Interviewer: An arginine stands out on this site, its long, charged side chain projecting from a helix rich in alanine. It belongs to the target, a HEAT repeat protein from Streptosporangiales, and the binder is a 63-residue minibinder.

The target sequence is MLEQTTNAAIVEAATFAVSSAFLRTEGSPHPRLLALAAAYVDDADQPLQLRVRMLSAIGHSQSPEATAHLLRALHRPEVQFQTQAAFDLAHGDHLEAHRELLERVAASWPDDASYLAEEVRRVLAGEDD

The starting binder is MNLFGRFFSKSEKYFYEFLQAMKEVLKEYEEELEEGGGDDPELKIAIKSLRKSIELIEEYFLQ

Structure prediction before any mutation:
């Protein structure tokens, strides 16, 4: 019914808060907030676009806990999750630790899959800052 | 039961929990700012963002 979640403004407010909270990454991210954000990403009843945006907010953290969620998203079948997670990992502190996985996943994308896919390929090729 | 005397739907309860977690983070950041003498621009931005997000979510639950 109308309770279904789908006030995009509320989800975007929650996403913005997660992004802001996780930019302050001394120590681990707030565990309850991370768990709730990750549960939203994993909830197939929510709009795909909004789930991917919440994943991007999680990806602002460089913590191992947040990185684990990005790695799980790389294994999802949806190209939108794969490209967002790869973008966050490629620009994070742990690119080299995950380079081979990122190269395999990016090789599976169509040549014009998205702007994020293009950016990931550039970073992996050493062409980007 | 919420502050308005009605039961949340499953979806509303989910975002109510988000709201509570955000308030916990806000309180922690406000205490950190105060302990540091109030001069941390990055922390001020994070606090401002959390307050705005809390306000928007609370407006949903008041309607």
């Amino acid at each position: 019914m109308l309770e279904q979640t789908t006030n995009a403004a509320i989800v975007e407010a929650a996403t913005f808060a997660v992004s802001s909270a996780f930019l302050r990454t001394e120590g681990s991210p707030h565990p309850r907030l991370l768990a709730l954000a990750a549960a939203y990403v994993d909830d197939a009843d929510q709009p795909l676009q909004l789930r991917v945006r919440m994943l991007s907010a999680i990806g602002h953290s460089q913590s191992p806990e947040a990185t684990a969620h990005l790695l799980r998203a790389l294994h999802r079948p949806e190209v939108q999750f794969q490209t967002q997670a790869a973008f966050d990992l490629a620009h994070g502190d742990h690119l080299e630790a995950h380079r081979e996985l990122l190269e395999r996943v990016a090789a599976s994308w169509p040549d014009d899959a998205s702007y994020l896919a293009e950016e990931v390929r550039r970073v992996l090729a050493g062409e980007d800052d | 039961m919420n502050l308005f005397g009605r039961f949340f739907s499953k979806s509303e309860k989910y975002f109510y929990e988000f709201l509570q977690a955000m308030k916990e983070v806000l309180k922690e950041y406000e205490e950190e700012l105060e302990e540091g003498g109030g001069d941390d621009p990055e922390l001020k931005i994070a606090i401002k963002s959390l307050r705005k997000s809390i306000e928007l979510i609370e407006e949903y639950f008041l309607q």

How do they meet?

Designer: That arginine is the target's Arg24, which forms salt bridges with the binder's Glu32 and Asp40. The binder's first helix runs across the target's Leu33, Leu36 and Tyr40, while its second lies along the target's Ala13, Ala17 and Ser20. Every structure and every verdict on binding here comes from computation, not experiment.

Interviewer: What happens when Glu28, in the binder's first helix, changes to Asn?

Designer: Glu28 to Asn is predicted to be neutral. The glutamate only grazes the target's His30, and the shorter asparagine finds no lasting partner, so there is probably little to lose. The starting design remains the parent, the one that mutations build on.

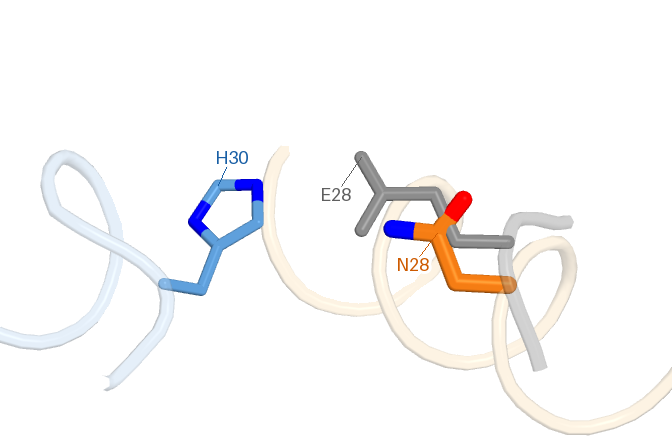
Glu28 to Asn near the target's His30, with the old side chain gray, the new one orange and target residues blue. Each close-up shows one of several predicted models, with close polar atoms joined by dashes; the discussion ignores those that don't recur across predictions.

Interviewer: And Ser9 to Asn, in the loop before that helix?

Designer: This too is predicted to be neutral. Serine touches and hydrogen-bonds to the target's Glu3, whereas asparagine makes no steady contact. That bond seems dispensable, and the parent is unchanged.

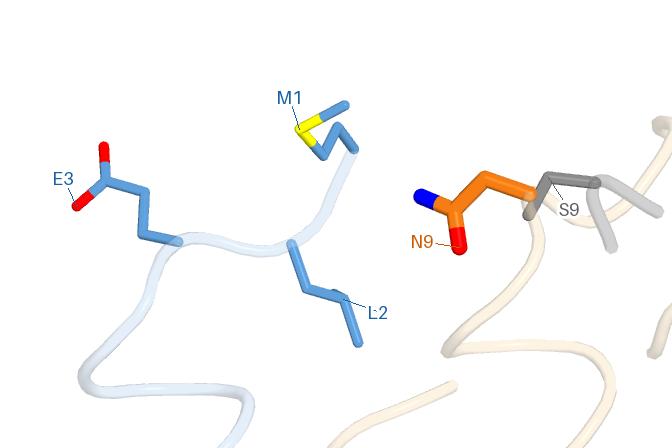
Ser9 to Asn, shown with the target's Met1, Leu2 and Glu3.

Interviewer: How does Glu17 to Leu fare in the first helix?

Designer: The predicted effect is neutral, so it is not kept. Both side chains rest against the target's Leu36. Elsewhere, the binder's Glu42 gains hydrogen bonds to the target's Thr25, while the binder's Ala21 slips off the target's Arg32 and Leu33, and the binder's Glu24 loses its hydrogen bond to the target's His30. These changes may cancel.

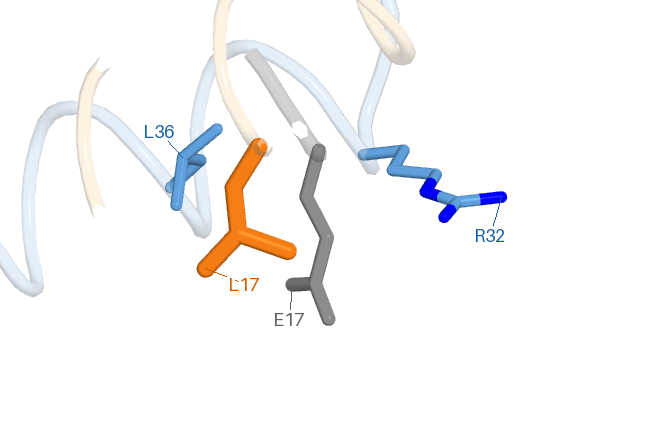
Glu17 to Leu beside the target's Arg32 and Leu36.

Interviewer: What about Ser49 to Arg, in the binder's second helix?

Designer: It is predicted to be neutral. Arginine keeps serine's hydrogen bond to the target's Ser20 and adds packing against that residue and the target's Phe16. There is room for a long side chain, but the extra contact brings no evident gain, and serine stays.

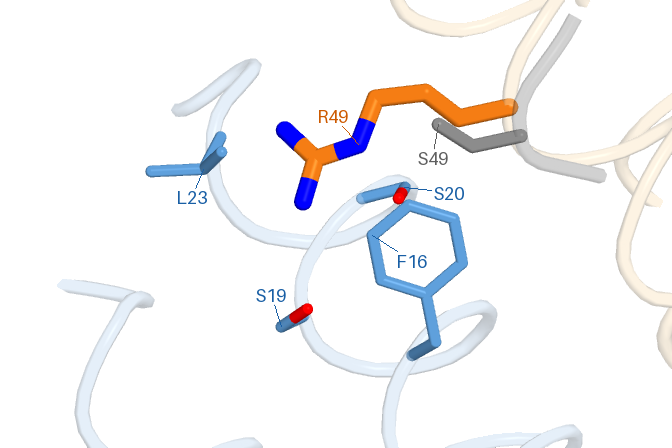
Ser49 to Arg with the target's Phe16, Ser19, Ser20 and Leu23.

Interviewer: What does Phe18 to Tyr do in the first helix?

Designer: That mutation is predicted to be deleterious. Phenylalanine sits in a hydrophobic pocket formed by the target's Ala14, Val18, Leu33, Leu36, Ala37 and Met54. With tyrosine, the binder cannot be placed reliably, so there are no new contacts to read. The likely trouble is a hydroxyl that needs space and a polar partner among nonpolar side chains. The parent keeps Phe18.

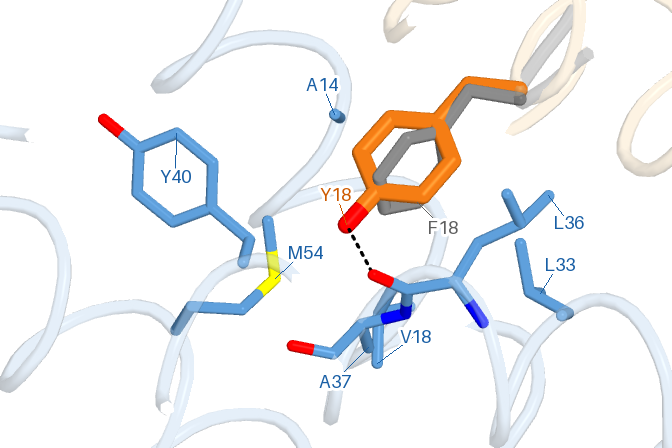
Phe18 to Tyr among target residues including Val18, Leu33, Leu36 and Met54.

Interviewer: And Tyr29 to Phe, farther along the same helix?

Designer: Here the mutation is predicted to be beneficial. Tyrosine packs against the target's Ala21 and Arg24 and hydrogen-bonds to that alanine's backbone. Phenylalanine gives up the bond, keeps the packing and also reaches the target's Thr25, while the binder's Tyr14 gains contact with the target's Leu36. Perhaps the ring settles better without a hydroxyl to accommodate. This design becomes the parent.

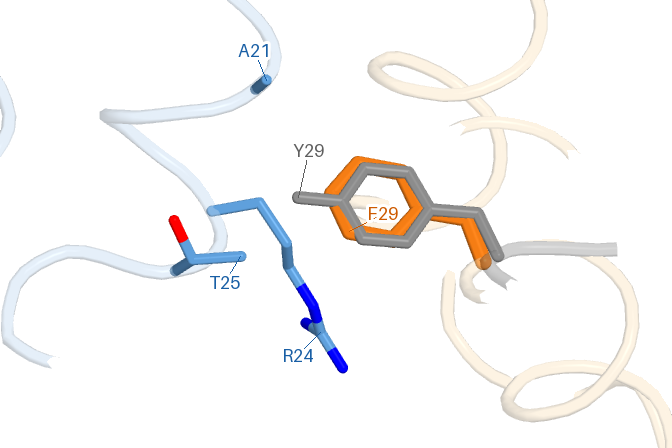
Tyr29 to Phe against the target's Ala21, Arg24 and Thr25.

Interviewer: With Phe29 in place, what does Phe18 to Tyr give?

Designer: It is predicted to be strongly deleterious, and is dropped. The parent's phenylalanine still nestles among the target's Ala14, Leu33, Leu36, Ala37 and Met54, and tyrosine again leaves the complex without a dependable arrangement. Seeing this in both backgrounds suggests that the pocket itself resists the hydroxyl.

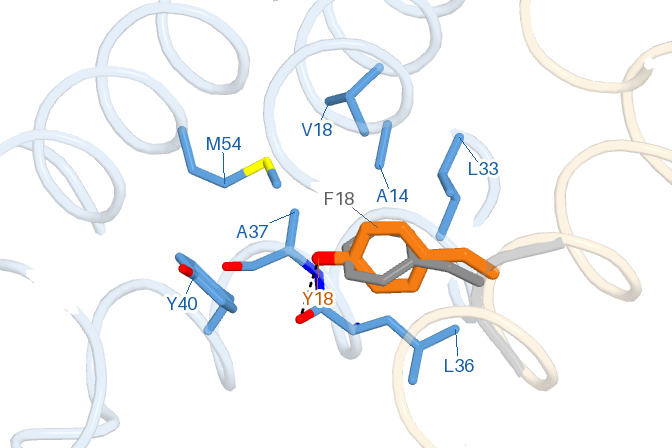
Phe18 to Tyr in the Phe29 background, with target residues including Leu33, Leu36, Ala37 and Met54.

Interviewer: Back in the binder's loop, how about Ser9 to Gly?

Designer: Glycine is predicted to be deleterious, so serine stays. Neither residue holds a steady contact with the target in this background, so the contacts offer no explanation. Since asparagine is tolerated, one possibility is that glycine makes the approach to the first helix too flexible.

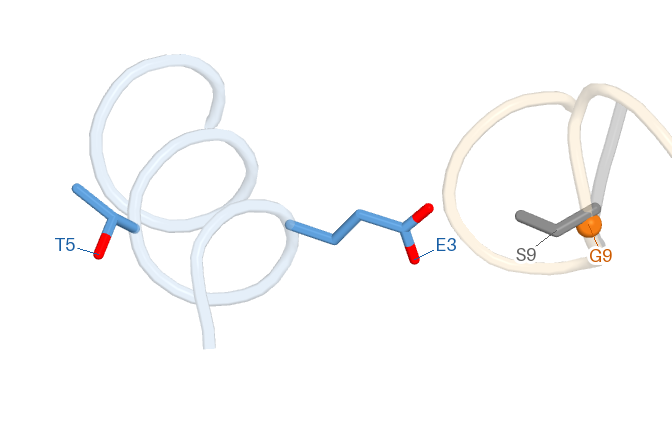
Ser9 to Gly near the target's Glu3 and Thr5.

Interviewer: What comes of Ile57 to Leu, in the second helix?

Designer: The swap is predicted to be deleterious. Isoleucine lies against the target's Ala13 and Ala14, but leucine meets the target's Ile10 instead. The binder's Tyr14 and Glu24 lose packing on the target's Leu36 and His30, respectively, although the binder's Lys10 gains a salt bridge to the target's Asp45. Branching near the backbone may suit this surface better, and the parent retains isoleucine.

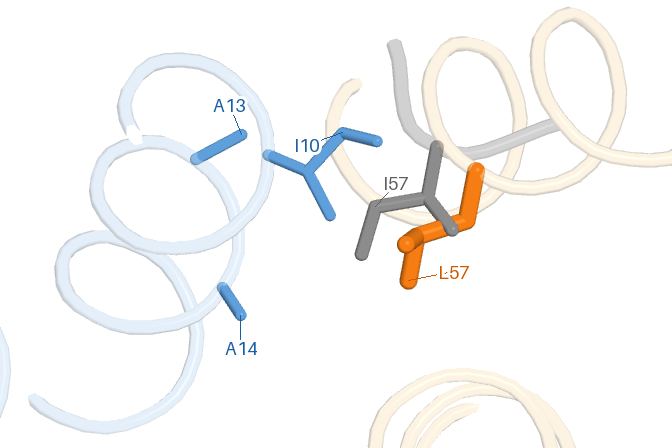
Ile57 to Leu with the target's Ile10, Ala13 and Ala14.

Interviewer: And Glu12 to Asn, early in the first helix?

Designer: This one is predicted to be neutral and is not carried forward. Neither side chain engages the target consistently, which probably explains the indifference. The binder's Tyr14 loses its packing on the target's Leu36, at no apparent cost.

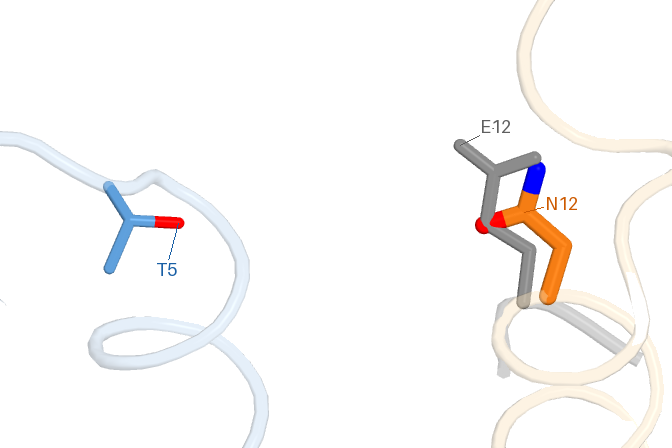
Glu12 to Asn near the target's Thr5.

Interviewer: How does the binder take Glu17 to Met?

Designer: Methionine is predicted to be deleterious. In this parent, glutamate both packs on the target's Leu36 and forms a salt bridge with its Arg32, and methionine preserves only the packing. The binder's Tyr14 also trades contacts with the target's Leu36 and Tyr40 for the target's Asp43. Losing the charge may matter now, whereas the neutral leucine mutation comes from a parent without that bridge. Glutamate stays.

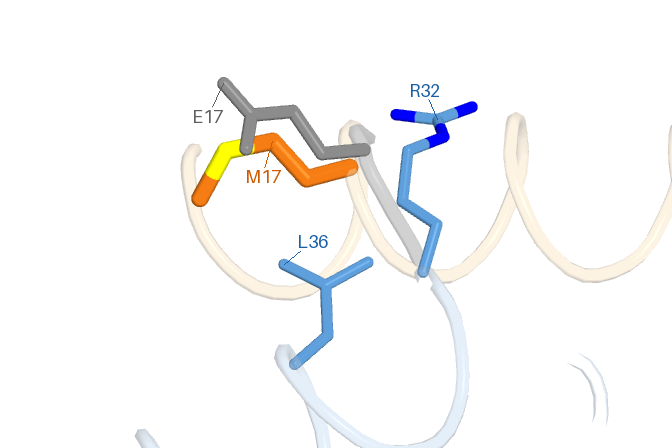
Glu17 to Met beside the target's Arg32 and Leu36.

Interviewer: What about Ser53 to Leu, in the second helix?

Designer: It is predicted to be deleterious, leaving the parent as it is. Serine fits against the target's Ala13 and Ala17 and hydrogen-bonds to the Ala13 backbone. Leucine loses that bond and touches the target's Ala13 and Phe16. The whole binder shifts, and its Tyr14 loses backbone hydrogen bonds to the target's Leu36 and Tyr40. Leucine is probably too bulky where the helices come so close.

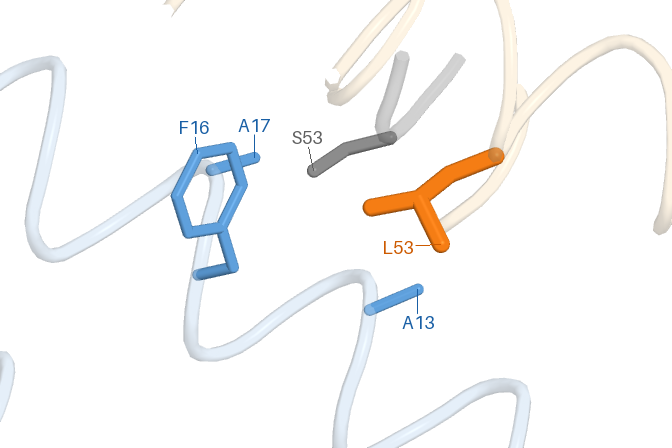
Ser53 to Leu with the target's Ala13, Phe16 and Ala17.

Interviewer: And Ser11 to Thr, near the start of the first helix?

Designer: That mutation is predicted to be strongly beneficial. Serine has no stable partner, while threonine packs against the target's Asn7 and hydrogen-bonds to its Gln46. The binder's Lys10 gains salt bridges to the target's Asp43 and Asp45, and the binder's Tyr14 moves its backbone-directed hydrogen bonding from the target's Leu36 and Tyr40 to Ala39. The added methyl may both supply packing and orient the hydroxyl, seating this end of the helix. This is the new parent, carrying Thr11 and Phe29.

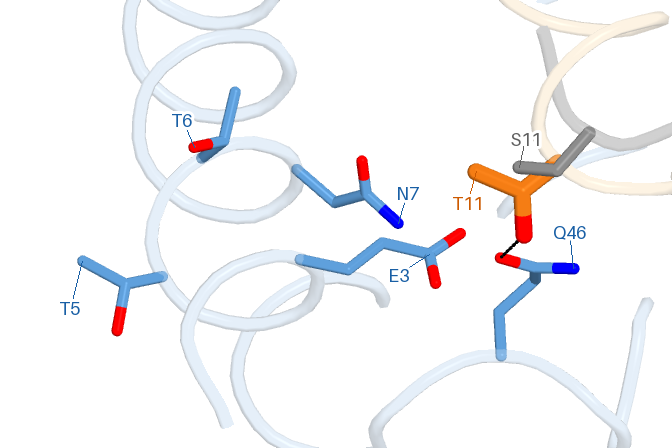
Ser11 to Thr among target residues including Thr5, Asn7 and Gln46.

Interviewer: What happens with the binder's Ala21 to Phe?

Designer: Phenylalanine is predicted to be deleterious. It keeps alanine's contacts with the target's Arg32 and Leu33 and adds the target's Leu36, and the binder's Phe18 and Met22 gain packing too. However, the binder's Glu17 loses its salt bridge to the target's Arg32, and the binder's Glu24 loses hold of the target's His30. The ring seems to crowd out polar interactions worth more than the added packing, so alanine remains.

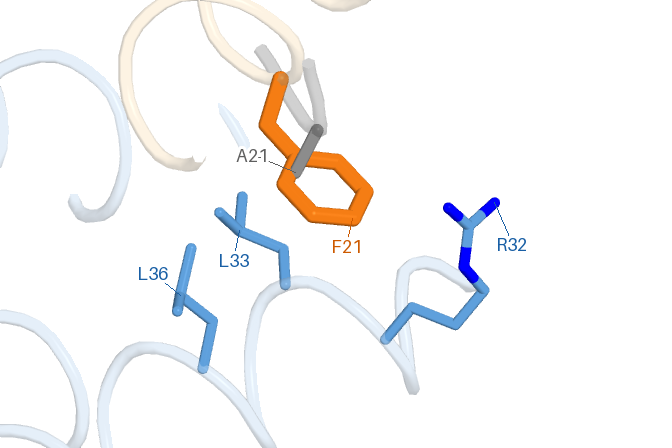
Ala21 to Phe against the target's Arg32, Leu33 and Leu36.

Interviewer: How does Leu56 to Ala turn out, in the second helix?

Designer: It is predicted to be neutral. Leucine merely brushes the target's Ile10 and Ala13, and alanine just skims that isoleucine. The binder's Leu50 and Ile57 lose contact with the target's Ala17 and Ile10, respectively, without a clear penalty. The position looks peripheral, and the parent keeps leucine.

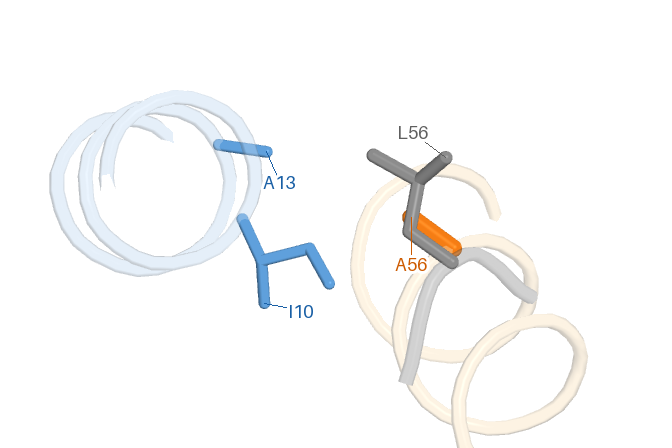
Leu56 to Ala near the target's Ile10 and Ala13.

Interviewer: And Ser53 to Ala?

Designer: Alanine is predicted to be beneficial, and it is kept. In this parent, serine packs on the target's Ala13 and hydrogen-bonds to the backbone of its Ala14. Alanine retains only the packing, so no new contact accounts for the gain. Taken with the leucine result, this suggests a tight spot suited to a small nonpolar residue. Alanine's preference for helices may also help.

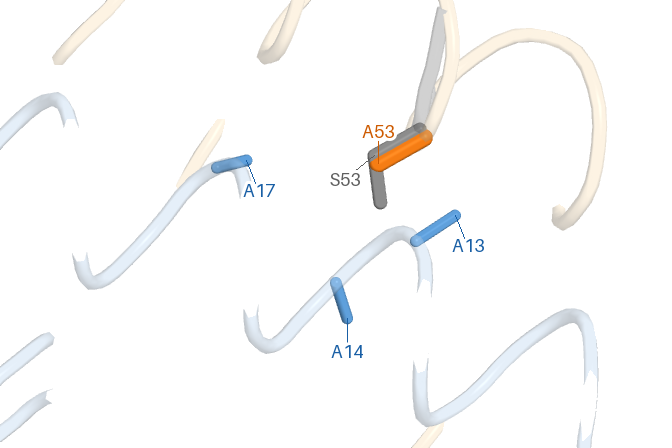
Ser53 to Ala with the target's Ala13, Ala14 and Ala17.

Interviewer: Which design is best overall?

Designer: The one combining Tyr29 to Phe, Ser11 to Thr and Ser53 to Ala. Its predicted binding is far better than that of the starting design, and its interface is modelled with confidence.

Its sequence is MNLFGRFFSKTEKYFYEFLQAMKEVLKEFEEELEEGGGDDPELKIAIKSLRKAIELIEEYFLQ

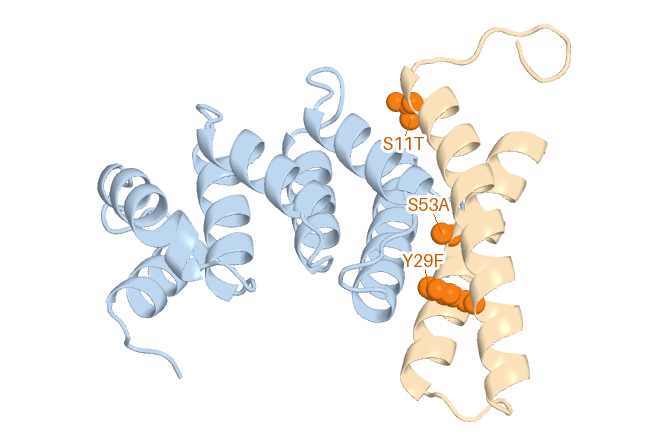
The whole final complex, with the target pale blue, the binder pale orange and side chains that differ from the start as orange spheres.

Interviewer: So what does this target want from a binder?

Designer: The predictions favor plain phenylalanine rings at binder positions 18 and 29, one in the pocket by the target's Leu33, Leu36 and Met54, the other beside its Arg24. They favor threonine at binder position 11, facing the target's Asn7 and Gln46, small alanines at 21 and 53, and isoleucine at 57.

Around these, the best model sets the binder's Tyr14 and Phe15 against the target's Tyr40 and Ile10, respectively, and matches charges along the rim: binder Lys10 with target Asp43 and Asp45, binder Glu17 and Glu24 with target Arg32, and binder Glu32, Asp40 and Glu42 with target Arg24. Most of those pairings are not probed by mutation. Binder positions 12, 28, 49 and 56 tolerate the substitutions tried.

The predictions argue against a hydroxyl on the ring at binder position 18, bulk at 21 or 53, leucine at 57, glycine at 9, and giving up the salt bridge at 17 for methionine.